Q: An arginine stands on a loop beside the largely hydrophobic strands of this site. The target is a bacterial DUF1579 domain-containing protein: MMQSFKSACLLIGMGLIGCAGTASAQQAAPPVCGQDVAPYSDFDFVIGEWDFFAADGQQIGTQTYSRREAGCLVVEDWSTFDGGTGTGMTFVDPATGLWRQVWMSPRFHIDYSGGLDETGAMVLEGRLHSNADGSEMQVRGVWAPQEDGSVRQEFWVRPDDTSDWAPLFVGYTRRR

The starting minibinder has 64 residues: DDDDDDDFALQFAAEPAEGAEVYVDYDPDEDNSITIINITEENIIILTFSDKGIKLTVIFFDDD

In silico complex, binder last:
Amino acid sequence: MMQSFKSACLLIGMGLIGCAGTASAQQAAPPVCGQDVAPYSDFDFVIGEWDFFAADGQQIGTQTYSRREAGCLVVEDWSTFDGGTGTGMTFVDPATGLWRQVWMSPRFHIDYSGGLDETGAMVLEGRLHSNADGSEMQVRGVWAPQEDGSVRQEFWVRPDDTSDWAPLFVGYTRRR
Amino acid sequence: DDDDDDDFALQFAAEPAEGAEVYVDYDPDEDNSITIINITEENIIILTFSDKGIKLTVIFFDDD
Repeated sequence: MMQSFKSACLLIGMGLIGCAGTASAQQAAPPVCGQDVAPYSDFDFVIGEWDFFAADGQQIGTQTYSRREAGCLVVEDWSTFDGGTGTGMTFVDPATGLWRQVWMSPRFHIDYSGGLDETGAMVLEGRLHSNADGSEMQVRGVWAPQEDGSVRQEFWVRPDDTSDWAPLFVGYTRRR
Repeated sequence: DDDDDDDFALQFAAEPAEGAEVYVDYDPDEDNSITIINITEENIIILTFSDKGIKLTVIFFDDD
């Protein structure tokens, strides 16, 4: 019973051998991107549905992070009450071992990479690109889990490598 | 079209870094531009998004 191979579905018809099997289940090895294995588990703390607050405590929108593709992809849906939106895809690039996020909005998109720092915050750095013409600036995003279960998010900017980073915004999420 | 509710710029203005003063100038007649000026004790950020692209200037105050 064991296995032919569930994955089954691909070779199913062909290697049938034992046709009995339902795949319910099959005997695949655990997914490579399983949430219990670093680096793939390093961003688990953001998964869920969140209310998003400015530093002064005003709620300005919502943010949802969902796992897709058997844990290999984290999808972010971002929305503000004033109509701001964005969609992010965040994943581990196995060729570099780094986390990478591509985040899309109507006016710009971001592509940045990084990983956990020594405090357990996720720190990504890269570029924000204008959708209008491809002009760009350097950006850093920080997701820092807080002891109360909220997540602090920071966004930093700089014009180029010769400049220091300047902080543009900070916000906090709380689970819904 | 009328883009008075260009929302991503409000995001950057509504969530300023702690201690920042933020000013927003939205001009739909200038390439739908939105300019955010973010001023802290350490720096001024001038960030414009428009139909012609982005522009970022950062001016760091010289304390030493």

What kind of evidence is there?

A: Every structure and every change in binding here is a computational prediction, with no measurement behind it.

Q: In the binder, E15 lies against target F52, I60, W78 and F169, and L56 against target M137 and V157 through P159. What does E15K+L56S do?

A: It is predicted to weaken binding greatly, and no reliable pose emerges. Reversing a charge or stripping a hydrophobic contact could each be responsible.

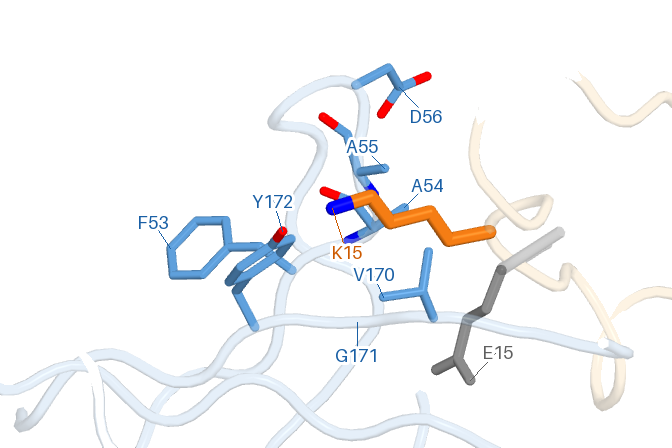
E15K overlaid on the earlier pose near target A54 and V170, with the old side chain gray, the new one orange and target residues blue. The close-ups each come from a single predicted structure, whose polar contacts are dashed; the text follows the consensus of the predictions, so the two can differ.

Q: And Q11D+G53R? Q11 hydrogen-bonds to target W78, while G53 grazes target S130 and D133.

A: The pair is computed to be very unfavorable. With no dependable placement, contacts cannot explain why.

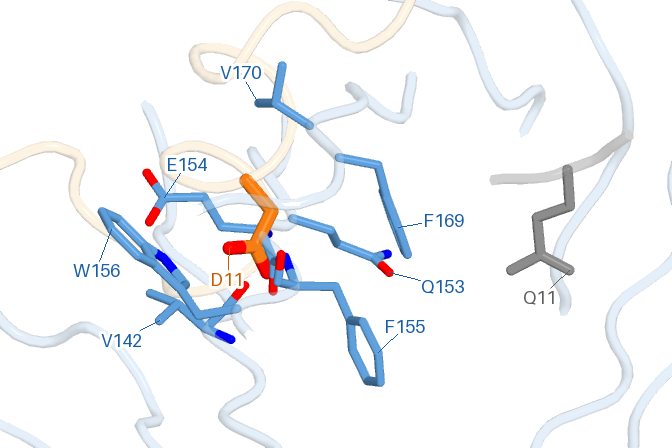
Q11D overlaid on the earlier pose, with target F155 and F169.

Q: D5 has no stable partner, and F49 rests on target F108. What about D5S+F49Q?

A: The modelled interface deteriorates sharply. The pose becomes uncertain, perhaps because a polar amide replaces an aromatic contact.

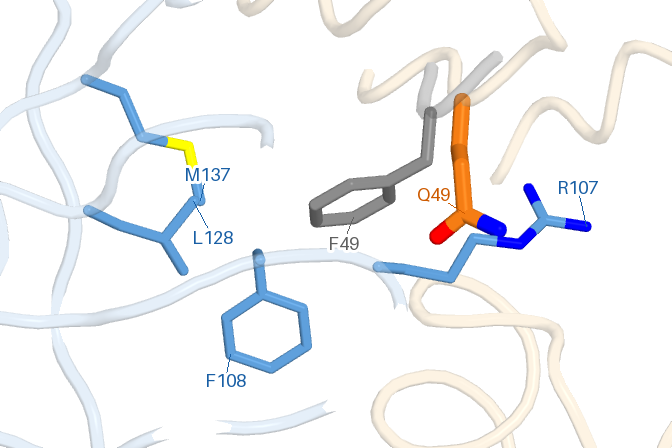
F49Q with target R107, F108 and L128.

Q: How does N43L+G53D fare, given that N43 skims target A166 and G53 skims target D133?

A: It is predicted to be very harmful, with no trustworthy pose. Both G53 replacements so far accompany large losses, so this loop may need glycine's flexibility, though neither is isolated.

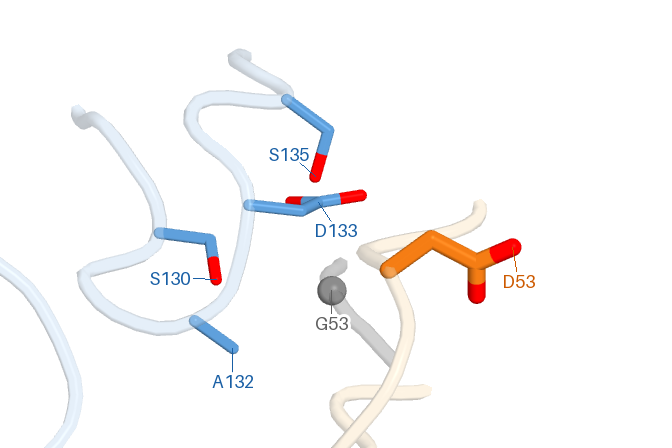
G53D overlaid on the earlier pose near target S130 and D133.

Q: F8 touches target R107 and F108, and I45 touches target V157, A166 and L168. What follows from F8N+I45V?

A: Binding is predicted to weaken. N8 has no lasting contact, V45 loses L168, and the pose shifts, pulling binder F12 off most of its partners. Lost hydrophobic bulk is a plausible cause.

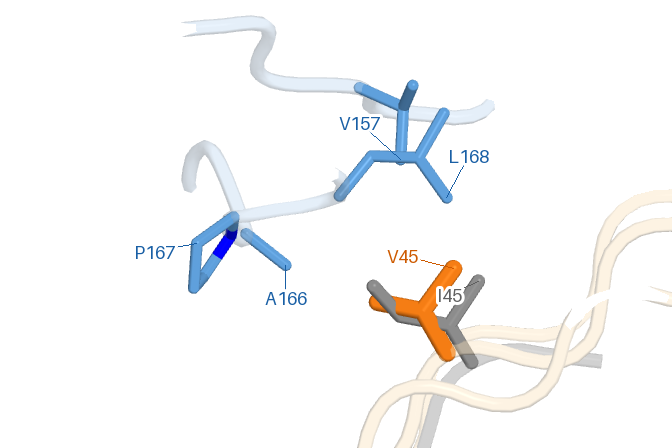
I45V with target V157, A166 and L168.

Q: What of P16L+L47W? P16 brushes target L168 through V170, and L47 meets target M137.

A: This variant is computed to be far less favorable. It finds no convincing pose; tryptophan may be too bulky there.

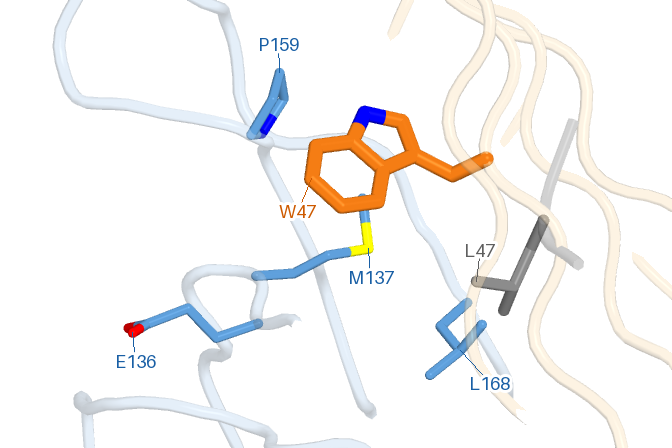
L47W with target M137 and L168.

Q: I45 covers target L168, S50 grazes target R107, and I54 meets target L128 and S130. And I45T+S50T+I54V?

A: Much weaker binding is predicted. No pose is reliable, possibly because trimming both isoleucines removes too much nonpolar surface.

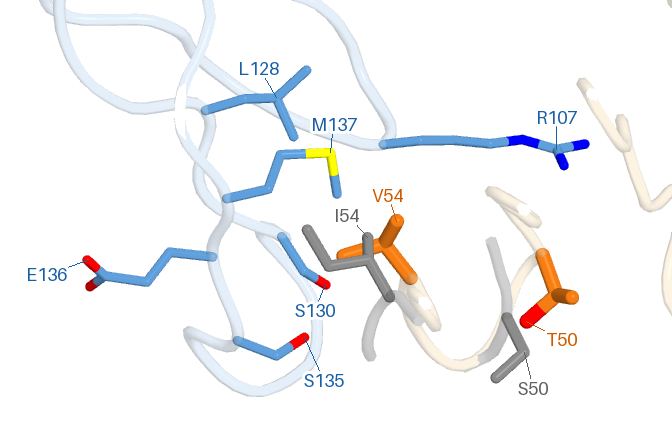
I54V and S50T with target R107, L128 and S130.

Q: What about F8I+N38Q? F8 sits on target R107 and F108, and N38 hydrogen-bonds to the backbone of target L168.

A: The modelled interface improves, and this variant replaces the start as the working design. I8 nestles against target G84, T85, W103, S105 and F108, while Q38 bonds to the backbone of target P167 and touches L168. A branched chain seems to fit where the ring does not, although either mutation may contribute.

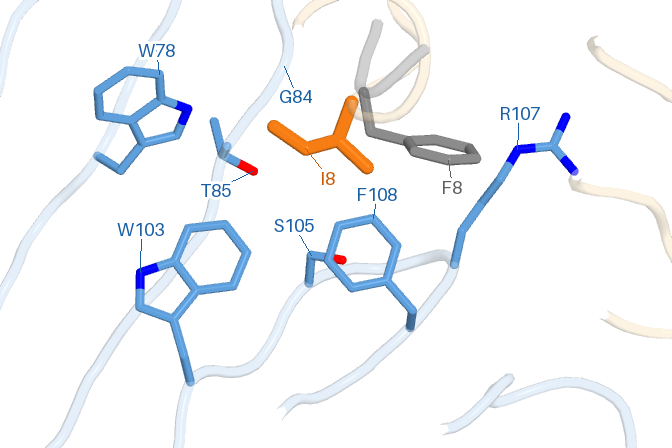
F8I with target G84, W103, S105 and F108.

Q: With I8 in that pocket, D7 salt-bridged to target R107 and D5 skimming target D82, what does D5G+D7Y+I8V do?

A: It is predicted to be harmful. The salt bridge goes and V8 reaches only S105 and F108, suggesting an underfilled pocket.

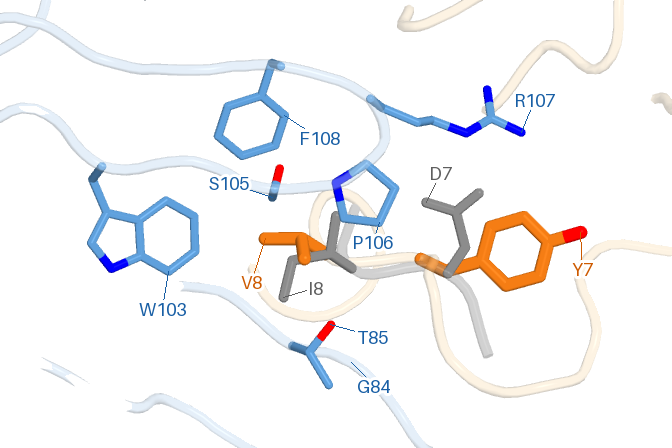
I8V and D7Y with target W103, R107 and F108.

Q: P16, N43 and G53 lightly meet target V170, A166 and S130 respectively, P16 through a backbone hydrogen bond. How is P16W+N43V+G53N?

A: The modelled interface deteriorates badly. The new residues make only glancing contact, and binder D7 loses target R107. Replacing proline and glycine may distort the loops.

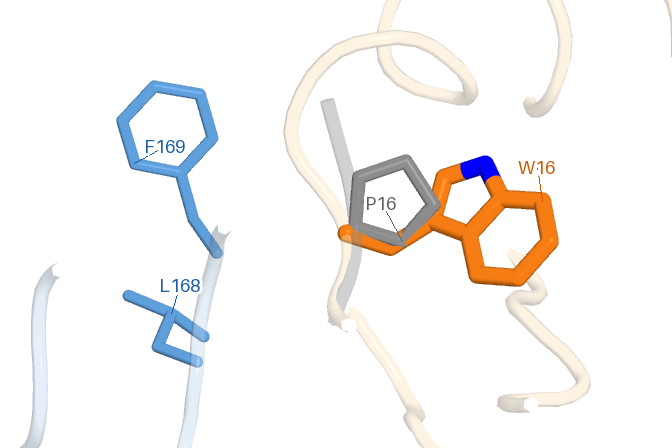
P16W with target L168 and F169.

Q: And I8F+F12L+E18D? I8 fills its pocket, F12 contacts target F108, F155, L168 and F169, and E18 grazes target R152.

A: That is computed to be strongly unfavorable. F8 touches only target R107, and L12 and D18 hold nothing steadily. The helix appears to lose two anchors together.

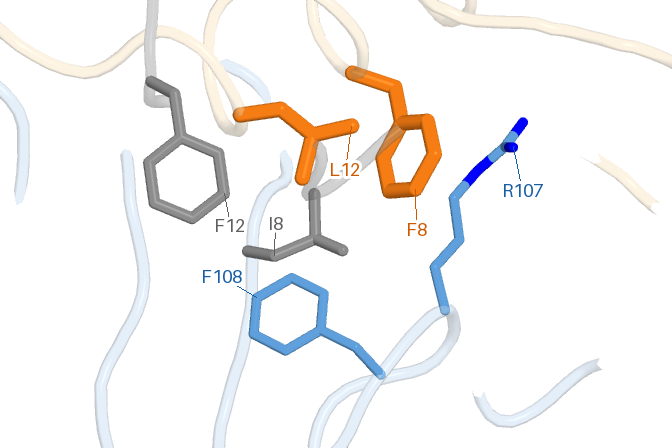
I8F and F12L near target R107 and F108, with the old binder overlaid on the new pose.

Q: What happens with I8R+I34R, where I8 touches target W103 and I34 leans on target R107?

A: It is predicted to weaken binding severely. R8 merely skims target G83 and G84, and R34 has no stable partner. Added positive charge near R107 may be repelled.

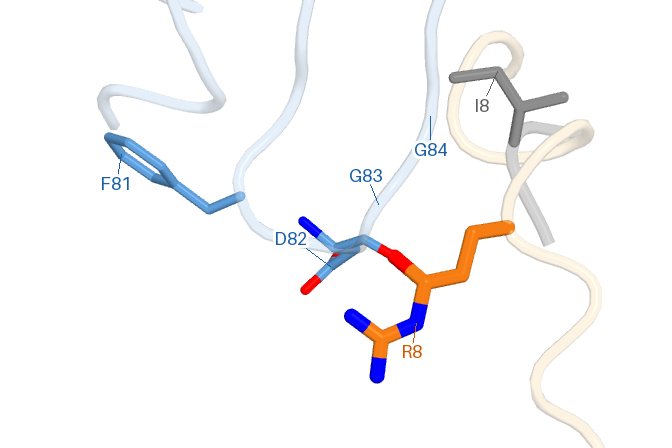
I8R near target G83 and G84, with the old binder overlaid on the new pose.

Q: Q11 hydrogen-bonds to target W78, and V58 touches target P159. What about Q11M+V58I?

A: This is predicted to strengthen binding and becomes the working design. M11 stays against W78 without the hydrogen bond, while I58 adds target V157 and A166. Wider hydrophobic coverage probably helps, though the credit cannot be divided.

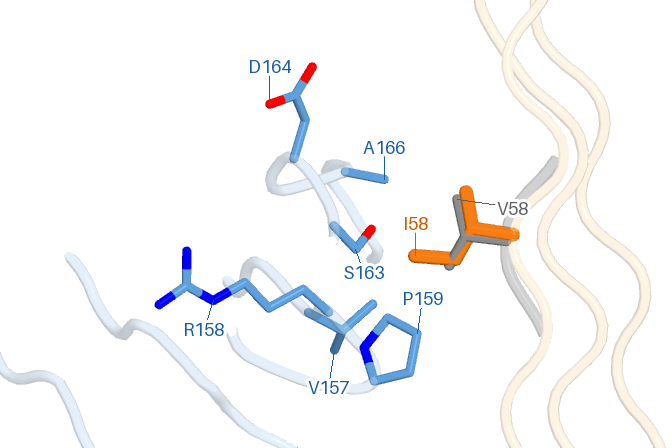
V58I with target V157, P159 and A166.

Q: How does E18Q+F49M compare? E18 brushes target V170, and F49 lies on target R107 and F108.

A: It is computed to be unfavorable. Q18 gains target A55, but M49 keeps only F108, and binder D7 loses its salt bridge. The ring may brace the R107 loop better.

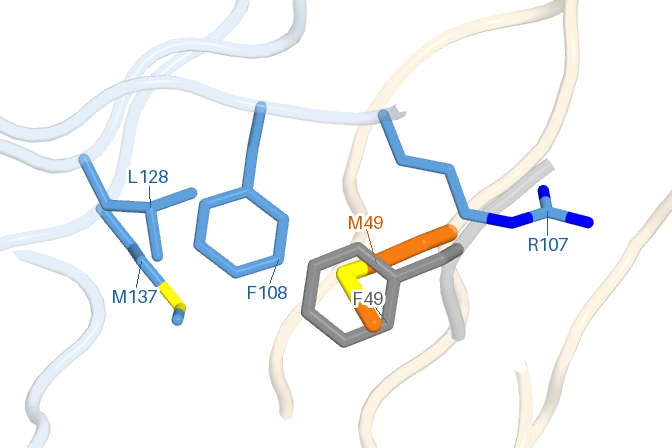
F49M with target R107 and F108.

Q: A9 grazes target R107, M11 rests on target W78, and E15 contacts target F52, A54, I60, W78 and F169. And A9I+M11A+E15A?

A: The trio is predicted to be helpful and joins the working design. I9 lies against R107, which now pairs with binder D6 instead of D7. A11 makes little contact, while A15 keeps A54 and F169 and forms a backbone hydrogen bond to target V170. Removing a charge from hydrophobic surroundings may outweigh the lost packing.

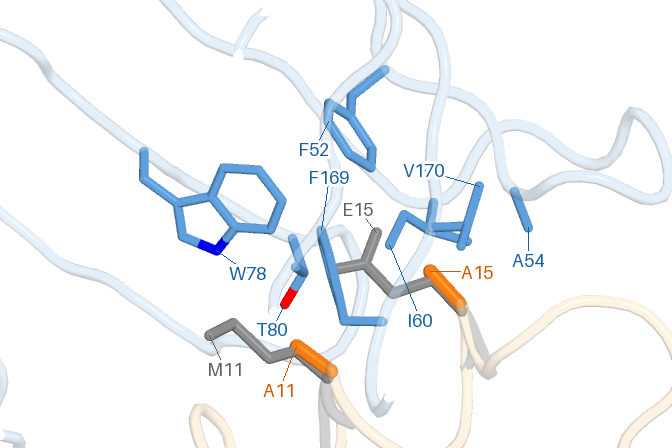
E15A and M11A with target A54, W78, F169 and V170.

Q: What of I9D+D51W+F60W? I9 touches target R107, D51 skims target A132, and F60 meets target D164 and A166.

A: The modelled interface deteriorates greatly. W60 adds target W165, but W51 hardly engages, D9 leaves R107, and binder I8 loses target W103. Another aspartate may unsettle the already acidic helix.

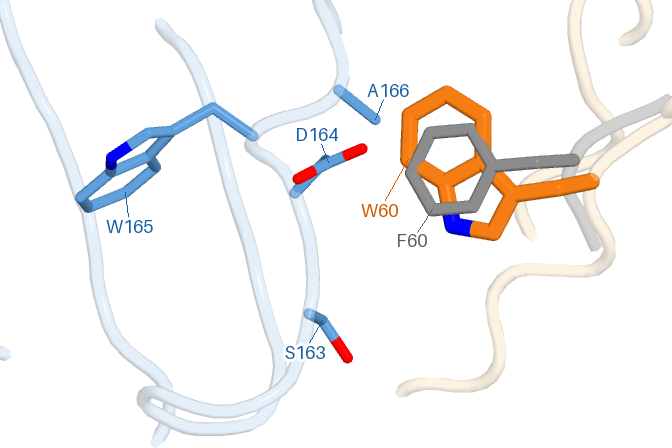
F60W with target D164, W165 and A166.

Q: And I8F+P16E, with I8 in its pocket and P16 brushing target V170?

A: It is predicted to be highly harmful. E16 makes a backbone bond to V170, but F8 only grazes target D82 and G84, again suggesting that the ring fits poorly.

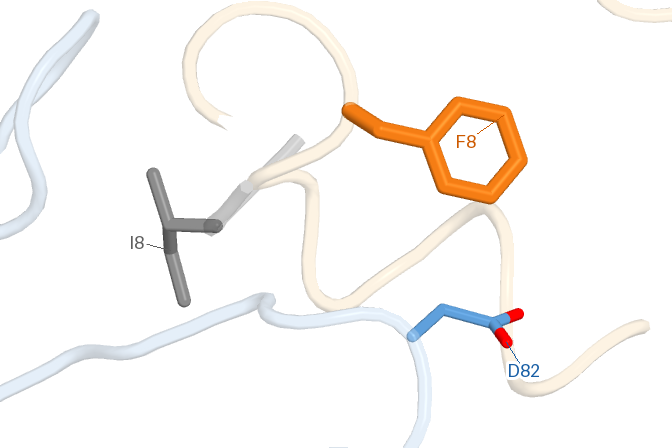
I8F near target D82, with the old binder overlaid on the new pose.

Q: D7 touches target D82 and G83, while A17 touches target P167 and bonds to the L168 backbone. What does D7N+A17M do?

A: It is predicted to be harmless but no real gain, so the working design stands. N7 bonds to the D82 backbone, and M17 spreads over P167 through V170 without the L168 bond. Gains and losses seem to cancel.

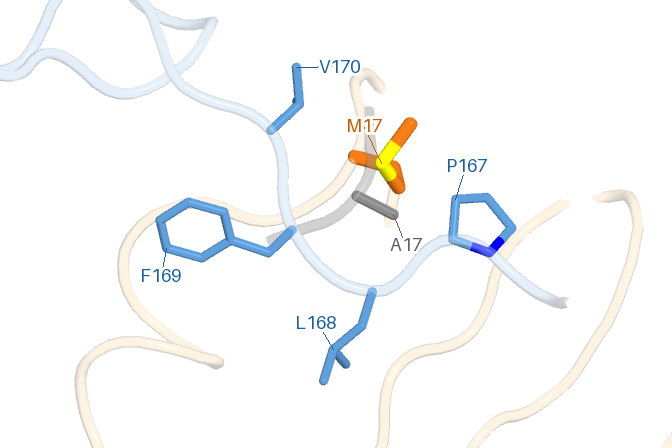
A17M with target P167 through V170.

Q: What about I8K+I54H? I8 contacts target G84, W103, S105 and F108, and I54 meets target S130 and S135.

A: Binding is predicted to weaken. H54 adds target E136 and M137, while K8 lies among target W78, W103 and F108, where burying a charge is probably costly.

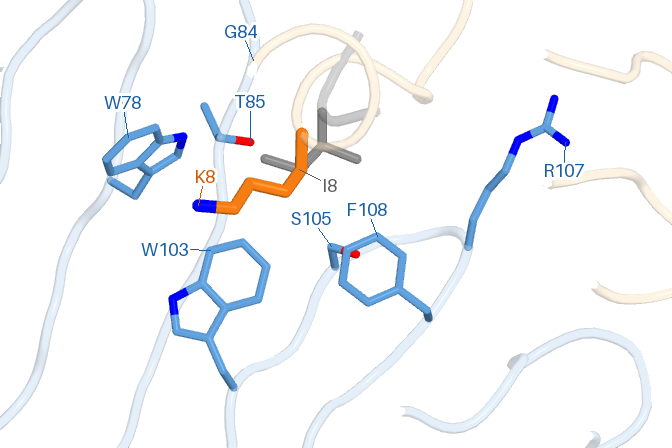
I8K with target W78, W103 and F108.

Q: Which design is best overall?

A: The one carrying F8I+A9I+Q11A+E15A+N38Q+V58I, with a confidently modelled interface and far stronger predicted binding than the start: DDDDDDDIILAFAAAPAEGAEVYVDYDPDEDNSITIIQITEENIIILTFSDKGIKLTIIFFDDD

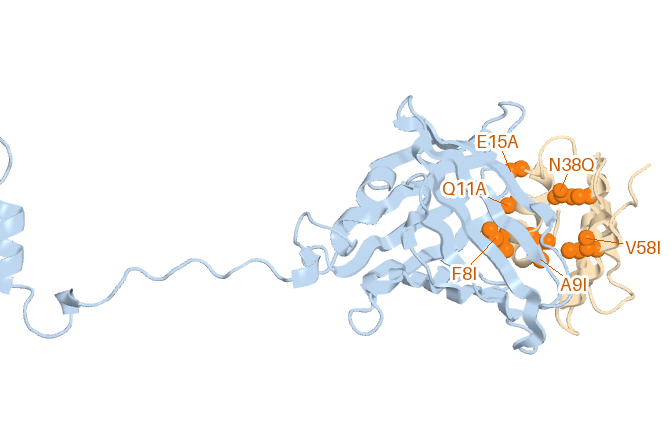
The final complex, with the target pale blue, the binder pale orange and side chains that differ from the start as orange spheres.

Q: What does this target want from a binder?

A: The predictions favor hydrophobic anchors of the right shape, although no mutation appears alone. On the binder's helix, that means isoleucine at 8 beside target W103 and F108, and phenylalanine at 12 against target F155 and L168. Target R107 suits a nonpolar neighbor at 9 and an acidic partner nearby. Alanine suffices at 11, and also at 15 and 17, whose backbones bond to target V170 and L168.

On the binder's strands, the predictions favor glutamine at 38 to reach the target backbone, phenylalanine at 49, and aliphatic chains at 45, 47, 54, 56 and 58 over the surface around target M137, V157 and L168. They argue against a ring, a charge or a smaller residue at 8, against polar replacements on that hydrophobic face, and, more tentatively, against replacing binder P16 or G53.